Researcher: The site on this target, holo-[acyl-carrier-protein] synthase from Pseudomonadota, is a mostly helical surface where arginines lie among aromatic rings. How does a nanobody accommodate both charge and grease? Here are the sequences.

Target: MIIGLGSDICNIRRVEKAYERFGGRFLARCFGAEERRELDAIGGDKARFTASLAKRFAAKEAFVKALGTGFAHGISWAEIEVVHLPGGRPAFRVSGQAEAVLRKIIPASRLWLSLSDDYPLAQAVVIIESC

Starting nanobody: QVQLAETGGGLVQPGGARTLSCAASESINNFQYSGWYRQAPGKPRELVAEILPNGVSFYGDSLKGRFTISRDNAANTVNLQMNNLAPEDTALYYCNALRIRGHNFNEYWGQGTQVTVSS

Backbone model:
Amino acid sequence: MIIGLGSDICNIRRVEKAYERFGGRFLARCFGAEERRELDAIGGDKARFTASLAKRFAAKEAFVKALGTGFAHGISWAEIEVVHLPGGRPAFRVSGQAEAVLRKIIPASRLWLSLSDDYPLAQAVVIIESC
Amino acid sequence: QVQLAETGGGLVQPGGARTLSCAASESINNFQYSGWYRQAPGKPRELVAEILPNGVSFYGDSLKGRFTISRDNAANTVNLQMNNLAPEDTALYYCNALRIRGHNFNEYWGQGTQVTVSS
Repeated sequence: MIIGLGSDICNIRRVEKAYERFGGRFLARCFGAEERRELDAIGGDKARFTASLAKRFAAKEAFVKALGTGFAHGISWAEIEVVHLPGGRPAFRVSGQAEAVLRKIIPASRLWLSLSDDYPLAQAVVIIESC
Repeated sequence: QVQLAETGGGLVQPGGARTLSCAASESINNFQYSGWYRQAPGKPRELVAEILPNGVSFYGDSLKGRFTISRDNAANTVNLQMNNLAPEDTALYYCNALRIRGHNFNEYWGQGTQVTVSS
């Protein structure tokens, strides 16, 4: 049963400007350790890096829309990680307060994530499914 | 417009303690992170401490162990407890916060509060 649906469209240029302004501090506060490792692995391909950053940003927004709570209750952005499974499929790794809020709403759930980008736009779609 | 107001500065003796408080004009839960920076005369502004909504905190390289950042949701403040103060801690201390909303990244700064450590 689908419990929640969320989507978000993010302008890659806005996220790029934020990264240029705030640098590594922004990454360390808003993106989890596994996300930062994946972003670092992109290397010097700026277009691919900023698109990935924007898609992850859109994914976090889409997740809290699907959850229906926003970032309330002390949820930090870094607790909602976008990671890639073998074969390259994106998935969520949710921890801390974000996980606690999710389990309070639906004790057992499956999360679905799809990402897309076509410069200057990045998109994420999230489905929360009951088990 | 978000406003940040610092209090708690002043003159303190070496080895002393002081608590700085930053009051925000909107809920501190709206900030993706908030914290304290300082600037000594002739030096660049540097991170002292930051705290996330979930309570995770970050400290400047040489400051961990003497300084503690905390959130007070009831008072709507971000607080910096400073212990064992030394003359090198003399600086203007600024409250800082980042709010991300609708993909707008808004950074806010307070006017600063002076801490002076002298014998």

Modeller: The structures are models, and every effect on binding is predicted from them, not measured. Numbering runs sequentially along each chain, not by an antibody scheme. Each round is compared with the reference, the best design so far.

Researcher: The first round is N104D, in the binder's CDR3. What happens?

Modeller: Predicted affinity is about the same. The amide's hydrogen bond to the target's R14 becomes a salt bridge, perhaps with little net gain because a carboxylate costs more to take out of water. The starting design remains the reference.

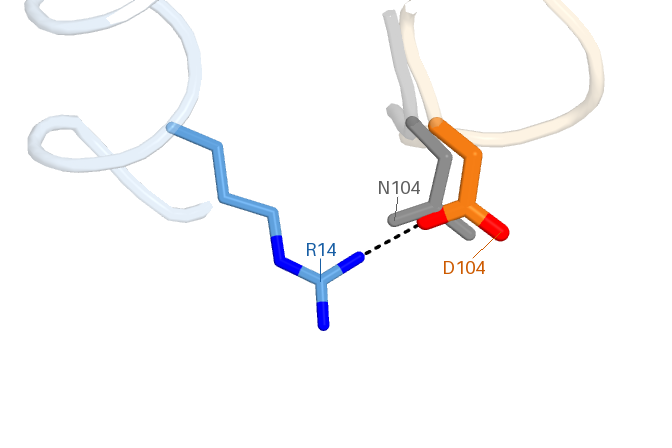
N104D beside the target's R14, with the old side chain gray, the new one orange and target residues blue. Here and below, any dashes link polar atoms that lie close in one sampled model; the text goes by what most predictions agree on, which may be fewer bonds.

Researcher: What about L52T/L98G, in CDR2 and CDR3?

Modeller: The pair is predicted to bind worse and is dropped. L52 lies against the target's R29, whereas threonine meets A28 instead, and glycine gives up L98's contact with the target's F22. The binder's N54 also loses its hydrogen bonds and packing with the target's S76. Either replacement could be responsible.

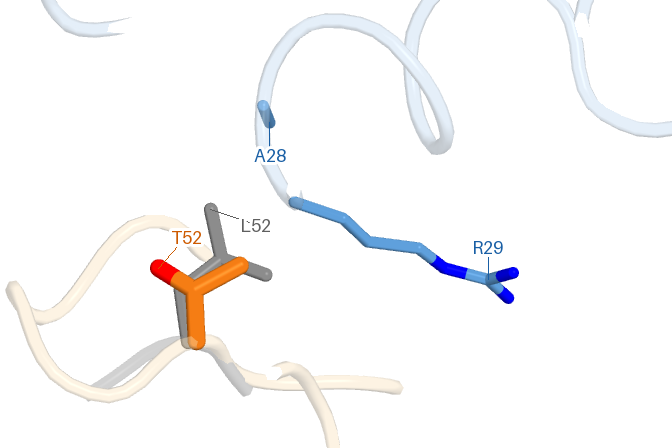
L52T near the target's A28 and R29, with the old binder laid onto the new pose.

Researcher: And L52G/N96S/E107D?

Modeller: It is predicted to bind far more weakly, and the model finds no reliable placement for it. In the reference, which stays, L52 touches the target's R29, N96 has no stable partner, and E107 pairs with the target's R21 while resting on F22. Aspartate keeps the charge but shortens the reach, though the cause can't be singled out.

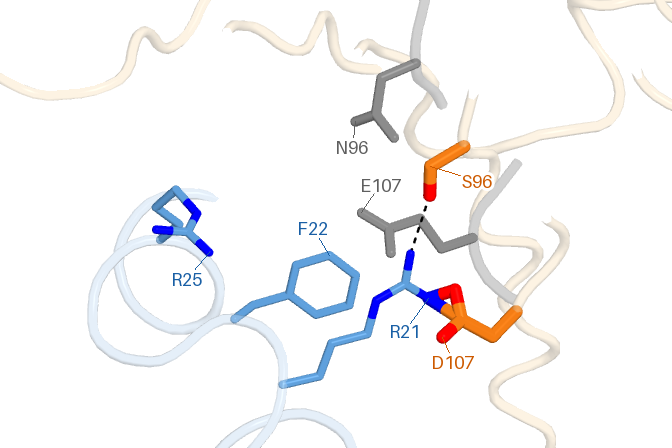
E107D and N96S with the target's R21, F22 and R25.

Researcher: How does Q32F/Y33W, in CDR1, fare?

Modeller: It is predicted to bind more tightly and becomes the reference. Q32 touches only the target's W77, while phenylalanine also reaches F26, R29 and C30. Tryptophan keeps Y33's contact with the target's R29 and adds F22 and R25. Broad rings plausibly suit this patch because they can lie against both aromatic and arginine side chains. The credit belongs to the pair.

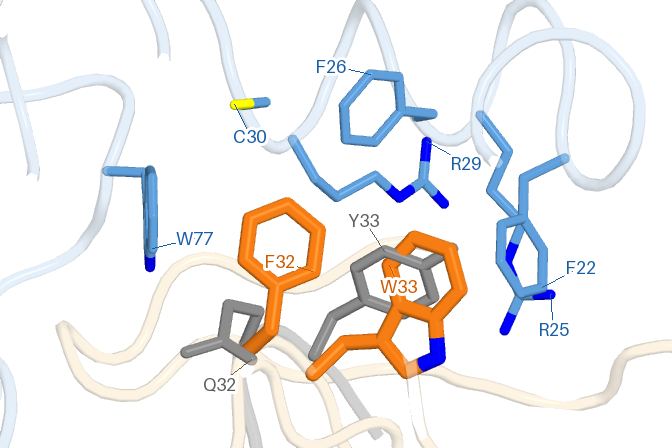
Y33W and Q32F among the target's F22, R25, F26, R29, C30 and W77.

Researcher: What does N104D do on this background?

Modeller: Predicted affinity is essentially unchanged, so it is not kept. A salt bridge again replaces the hydrogen bond to the target's R14, and the binder's H103 gains a hydrogen bond to the backbone of the target's I9, without evident benefit.

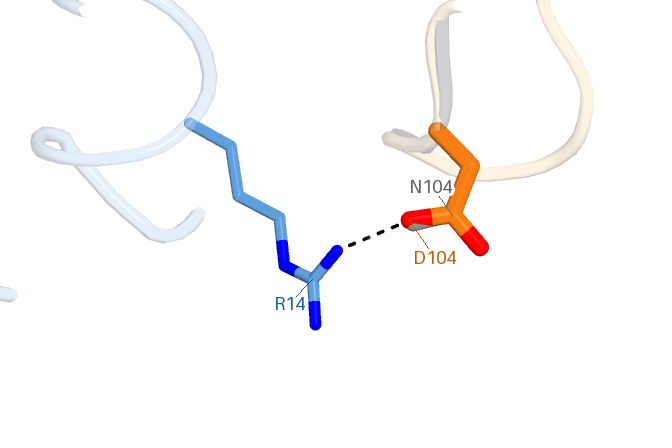
N104D next to the target's R14.

Researcher: And F105V, in CDR3?

Modeller: That is predicted to bind worse, and phenylalanine stays. Its ring nestles against the target's A18, F26 and F57, while valine only grazes A18 and F22. Valine is hydrophobic too, but seems too short to fill the space.

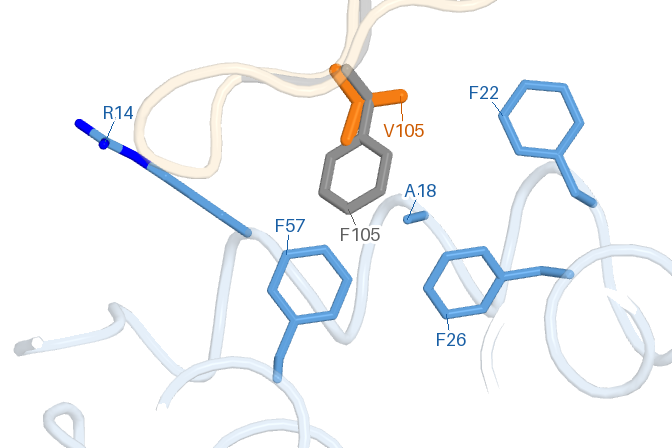
F105V with the target's A18, F22, F26 and F57.

Researcher: What comes of W33Y/N104D?

Modeller: Predicted affinity is much lower, with no trustworthy arrangement of the complex, so the reference holds. The pair removes the tryptophan spanning the target's F22, R25 and R29, and alters the partner of R14. Since N104D alone makes little difference, suspicion falls on W33Y.

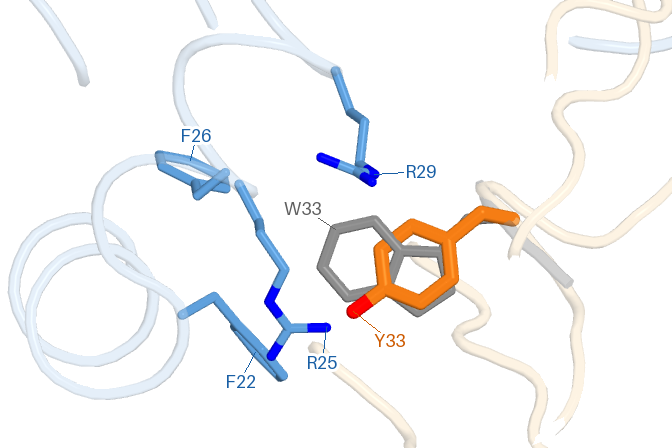
W33Y beside the target's F22, R25, F26 and R29.

Researcher: What about L98Y, in CDR3?

Modeller: It is predicted to bind far worse and is discarded. Tyrosine sits against the target's F22 just as leucine does, but the binder's W33 loses contact with the target's R25. The larger, more polar ring may disturb its neighbours, although the contacts hardly explain so large a drop.

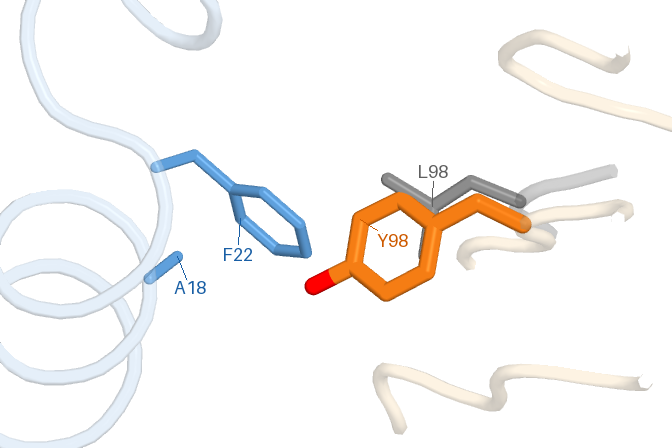
L98Y near the target's A18 and F22.

Researcher: And I100W/H103V, in the same loop?

Modeller: This design is predicted to bind much more weakly and is set aside. I100 touches the target's F57 and W77, but tryptophan retains only F57. H103 hydrogen-bonds to the target's D8 and lies against C10 and F57, whereas valine, unable to make that bond, meets C10 and R14. The binder's F32 also shifts from the target's R29 to F57, and the binder's F105 loses F57, suggesting that the whole cluster is rearranged.

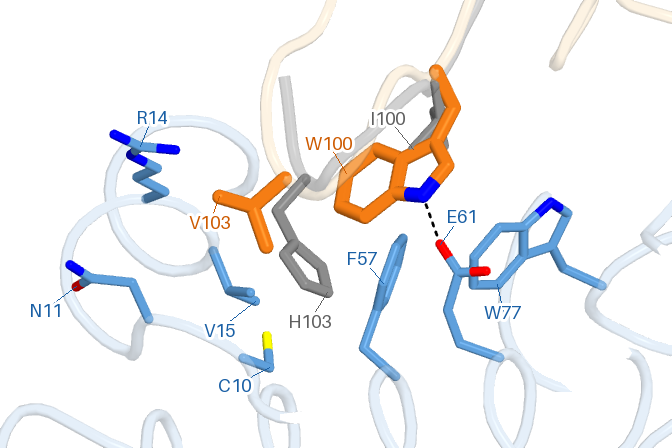
H103V and I100W with the target's C10, R14, F57 and W77.

Researcher: How does G102N, also in CDR3, compare?

Modeller: Predicted affinity is higher, making this the new reference. Glycine has no lasting contact, while the backbone of N102 hydrogen-bonds to the target's R14. Because the bond comes from the backbone, asparagine may act by favoring a suitable loop shape.

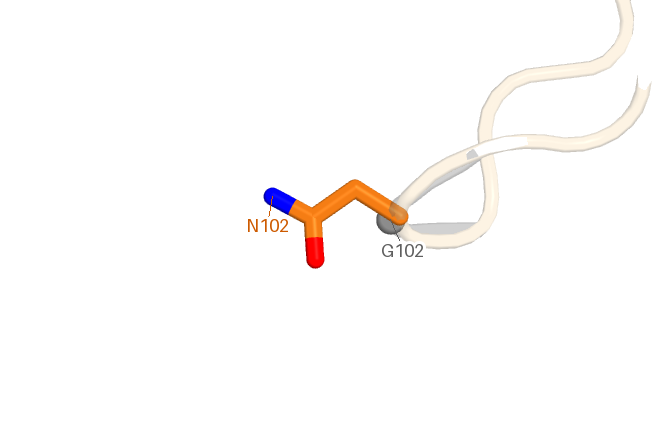
G102N, with no target residue close enough to be drawn.

Researcher: The next round is N29S/N104D, in CDR1 and CDR3.

Modeller: It is predicted to bind about as well, and neither replacement is kept. Asparagine and serine alike only brush the target's F71. N104 by now makes only a glancing contact with the target's R14, and aspartate forms the salt bridge, yet the pair shows no advantage.

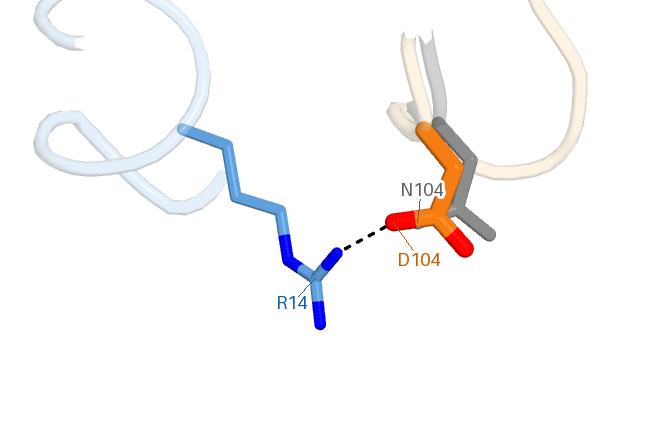
N104D and the target's R14.

Researcher: What about S34I/R99L/N104D?

Modeller: The trio is predicted to bind better, and all three enter the reference. D104 again turns a glancing contact with the target's R14 into a salt bridge. Binder positions 34, in CDR1, and 99, in CDR3, have no persistent target contact before or after. They might steady the loops, and losing R99 removes a positive charge from a binder facing many arginines. The contacts don't settle it, and N104D's earlier neutral outcomes caution against crediting the salt bridge alone.

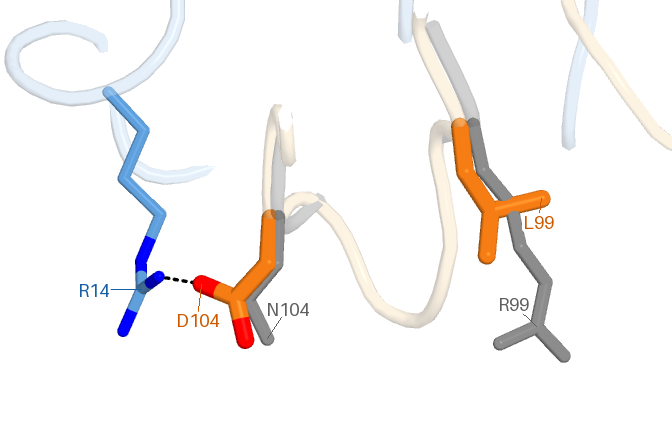
N104D and R99L, with the target's R14.

Researcher: And V56R, in CDR2?

Modeller: Predicted affinity hardly moves, so valine stays. It has no regular partner, and arginine merely skims the target's A28, as might be expected at the rim of the interface.

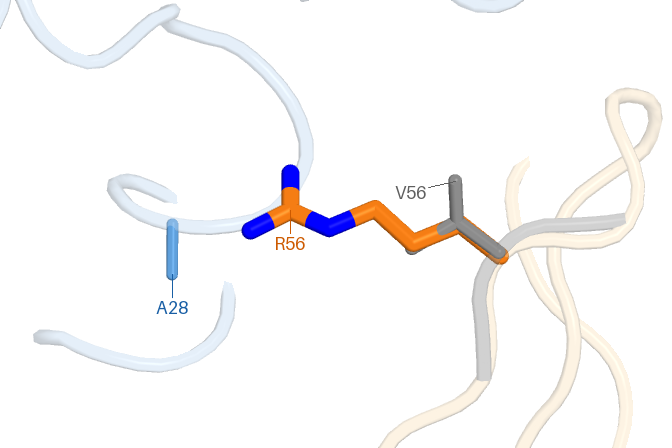
V56R near the target's A28.

Researcher: What happens with F32S/E50G/L98M?

Modeller: It is predicted to bind far worse, with its position on the target uncertain, and is not adopted. Gone are the F32 ring against the target's F26, R29, C30 and W77, and the E50 carboxylate bridging R25 and R29. The leucine on the target's F22 changes too, so the blame can't be apportioned.

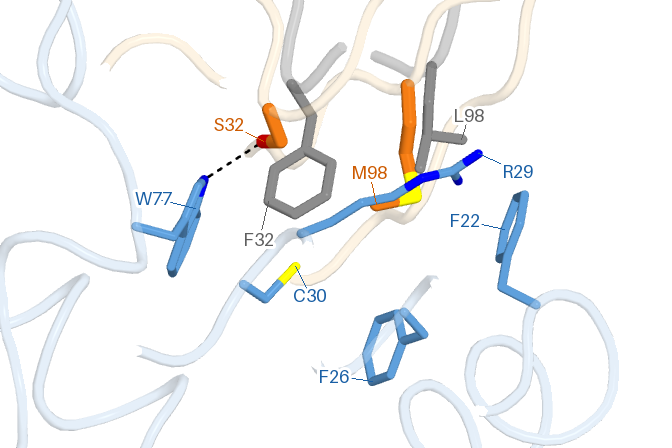
F32S and L98M with the target's F22, F26, R29, C30 and W77.

Researcher: And W33Y/P53H, in CDR1 and CDR2?

Modeller: Predicted affinity is far lower, and no dependable binding geometry emerges, so the reference stands. Besides shrinking the ring over the target's F22, R25 and R29, the pair replaces a proline that rests on the target's G74 and may stiffen CDR2. The effect of P53H itself is unknown.

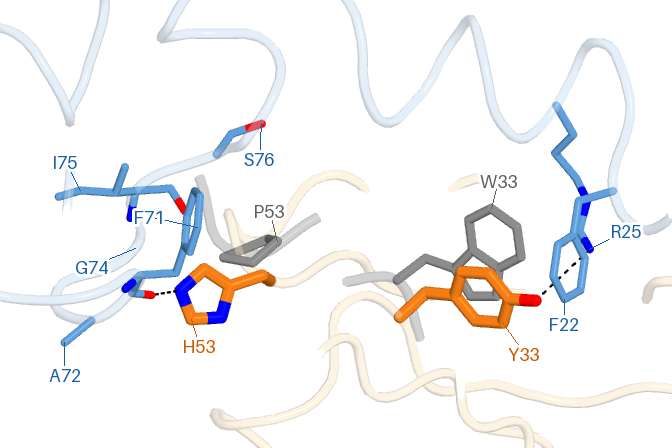
P53H and W33Y with the target's F22, R25, G74 and S76.

Researcher: What does W33Y do alone?

Modeller: It is predicted to bind much more weakly, so tryptophan is retained. Tyrosine keeps the target's R29 and hydrogen-bonds to R25, but no longer packs against R25 or F22. The binder's Y37 also loses its packing against that R25, and N96 its hydrogen bond to it. The indole probably holds the arginine where its other partners can reach it. This isolates W33 as important in the reference, even though the starting design has tyrosine there.

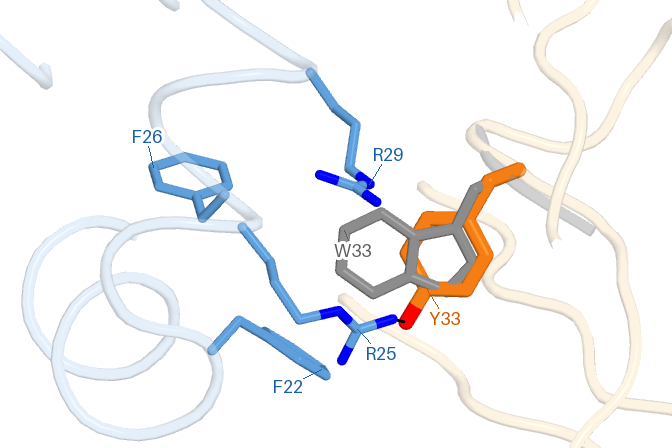
W33Y with the target's F22, R25, F26 and R29.

Researcher: How about F105G/E107I, in CDR3?

Modeller: That pair is predicted to bind far worse, without a convincing docked structure, and is left behind. It removes the ring against the target's A18, F26 and F57, along with the charge paired with R21. This fits the F105V outcome, but doesn't separate out E107's share.

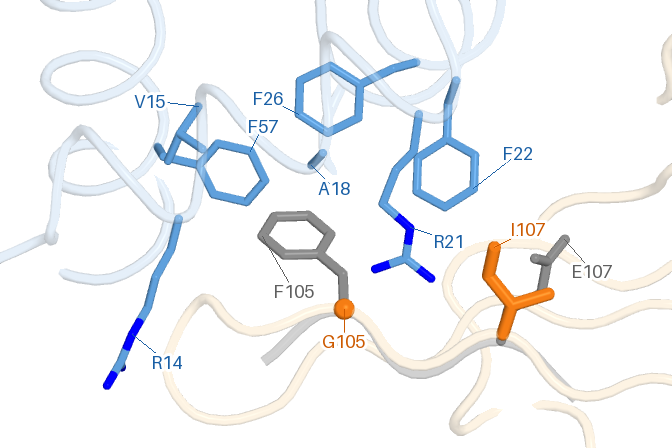
F105G and E107I with the target's A18, R21, F22, F26 and F57.

Researcher: And N30S, in CDR1?

Modeller: Predicted affinity is much the same. Neither side chain engages the target consistently, and the reference is unchanged.

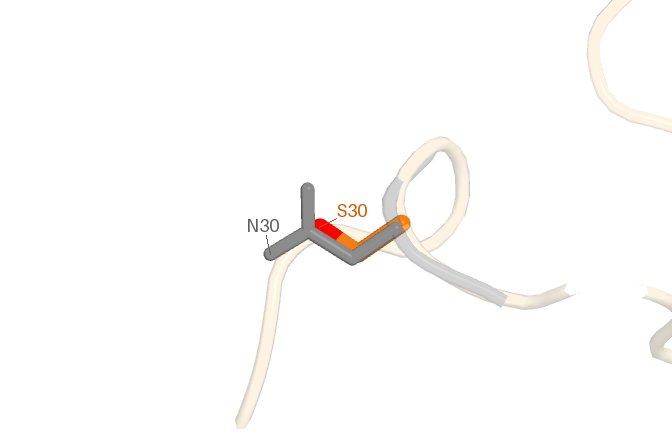
N30S, with no target residue near enough to be shown.

Researcher: Which design is best overall?

Modeller: The one carrying Q32F/Y33W/S34I/R99L/G102N/N104D. It is predicted to bind far more tightly than the start, and its interface is modelled with confidence. The N102 hydrogen bond does not persist in it, so that explanation remains tentative.

Final nanobody: QVQLAETGGGLVQPGGARTLSCAASESINNFFWIGWYRQAPGKPRELVAEILPNGVSFYGDSLKGRFTISRDNAANTVNLQMNNLAPEDTALYYCNALLIRNHDFNEYWGQGTQVTVSS

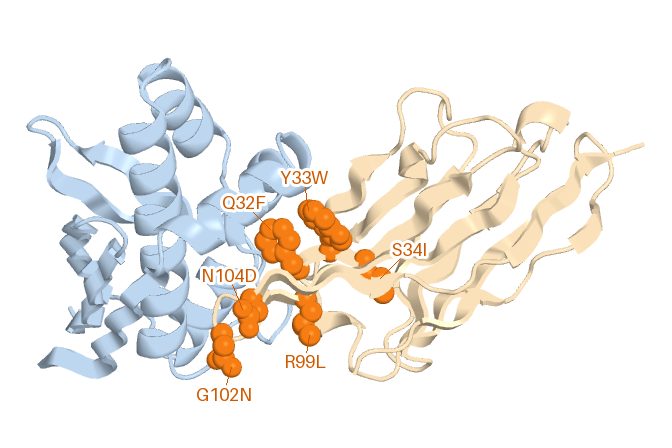
The whole final complex, with the target pale blue, the binder pale orange and side chains that differ from the start as orange spheres.

Researcher: So what does this target want from a binder?

Modeller: The predictions favor a fitted hydrophobic centre with polar partners around it. On the binder, that means F32 and W33 covering the target's aromatic rings and arginines, F105 reaching the target's A18, F26 and F57, and medium aliphatic side chains at 98 and 100. Single replacements give the firmest support to W33, L98 and F105, and to asparagine over glycine at 102.

Around that centre, the favored design sets E50 against the target's R25 and R29, E107 against R21, and D104 against R14, though the last shows no predicted gain alone. The binder's Y37 and N96 hydrogen-bond to the target's R25, H103 to D8, and N54 to G74, S76 and E79, while L52 and F58 flank the target's R29. Binder positions 29, 30 and 56 appear tolerant of the replacements tried. The predictions argue against smaller side chains at 33 or 105, tyrosine at 98, and combinations that strip away packing and polar partners together.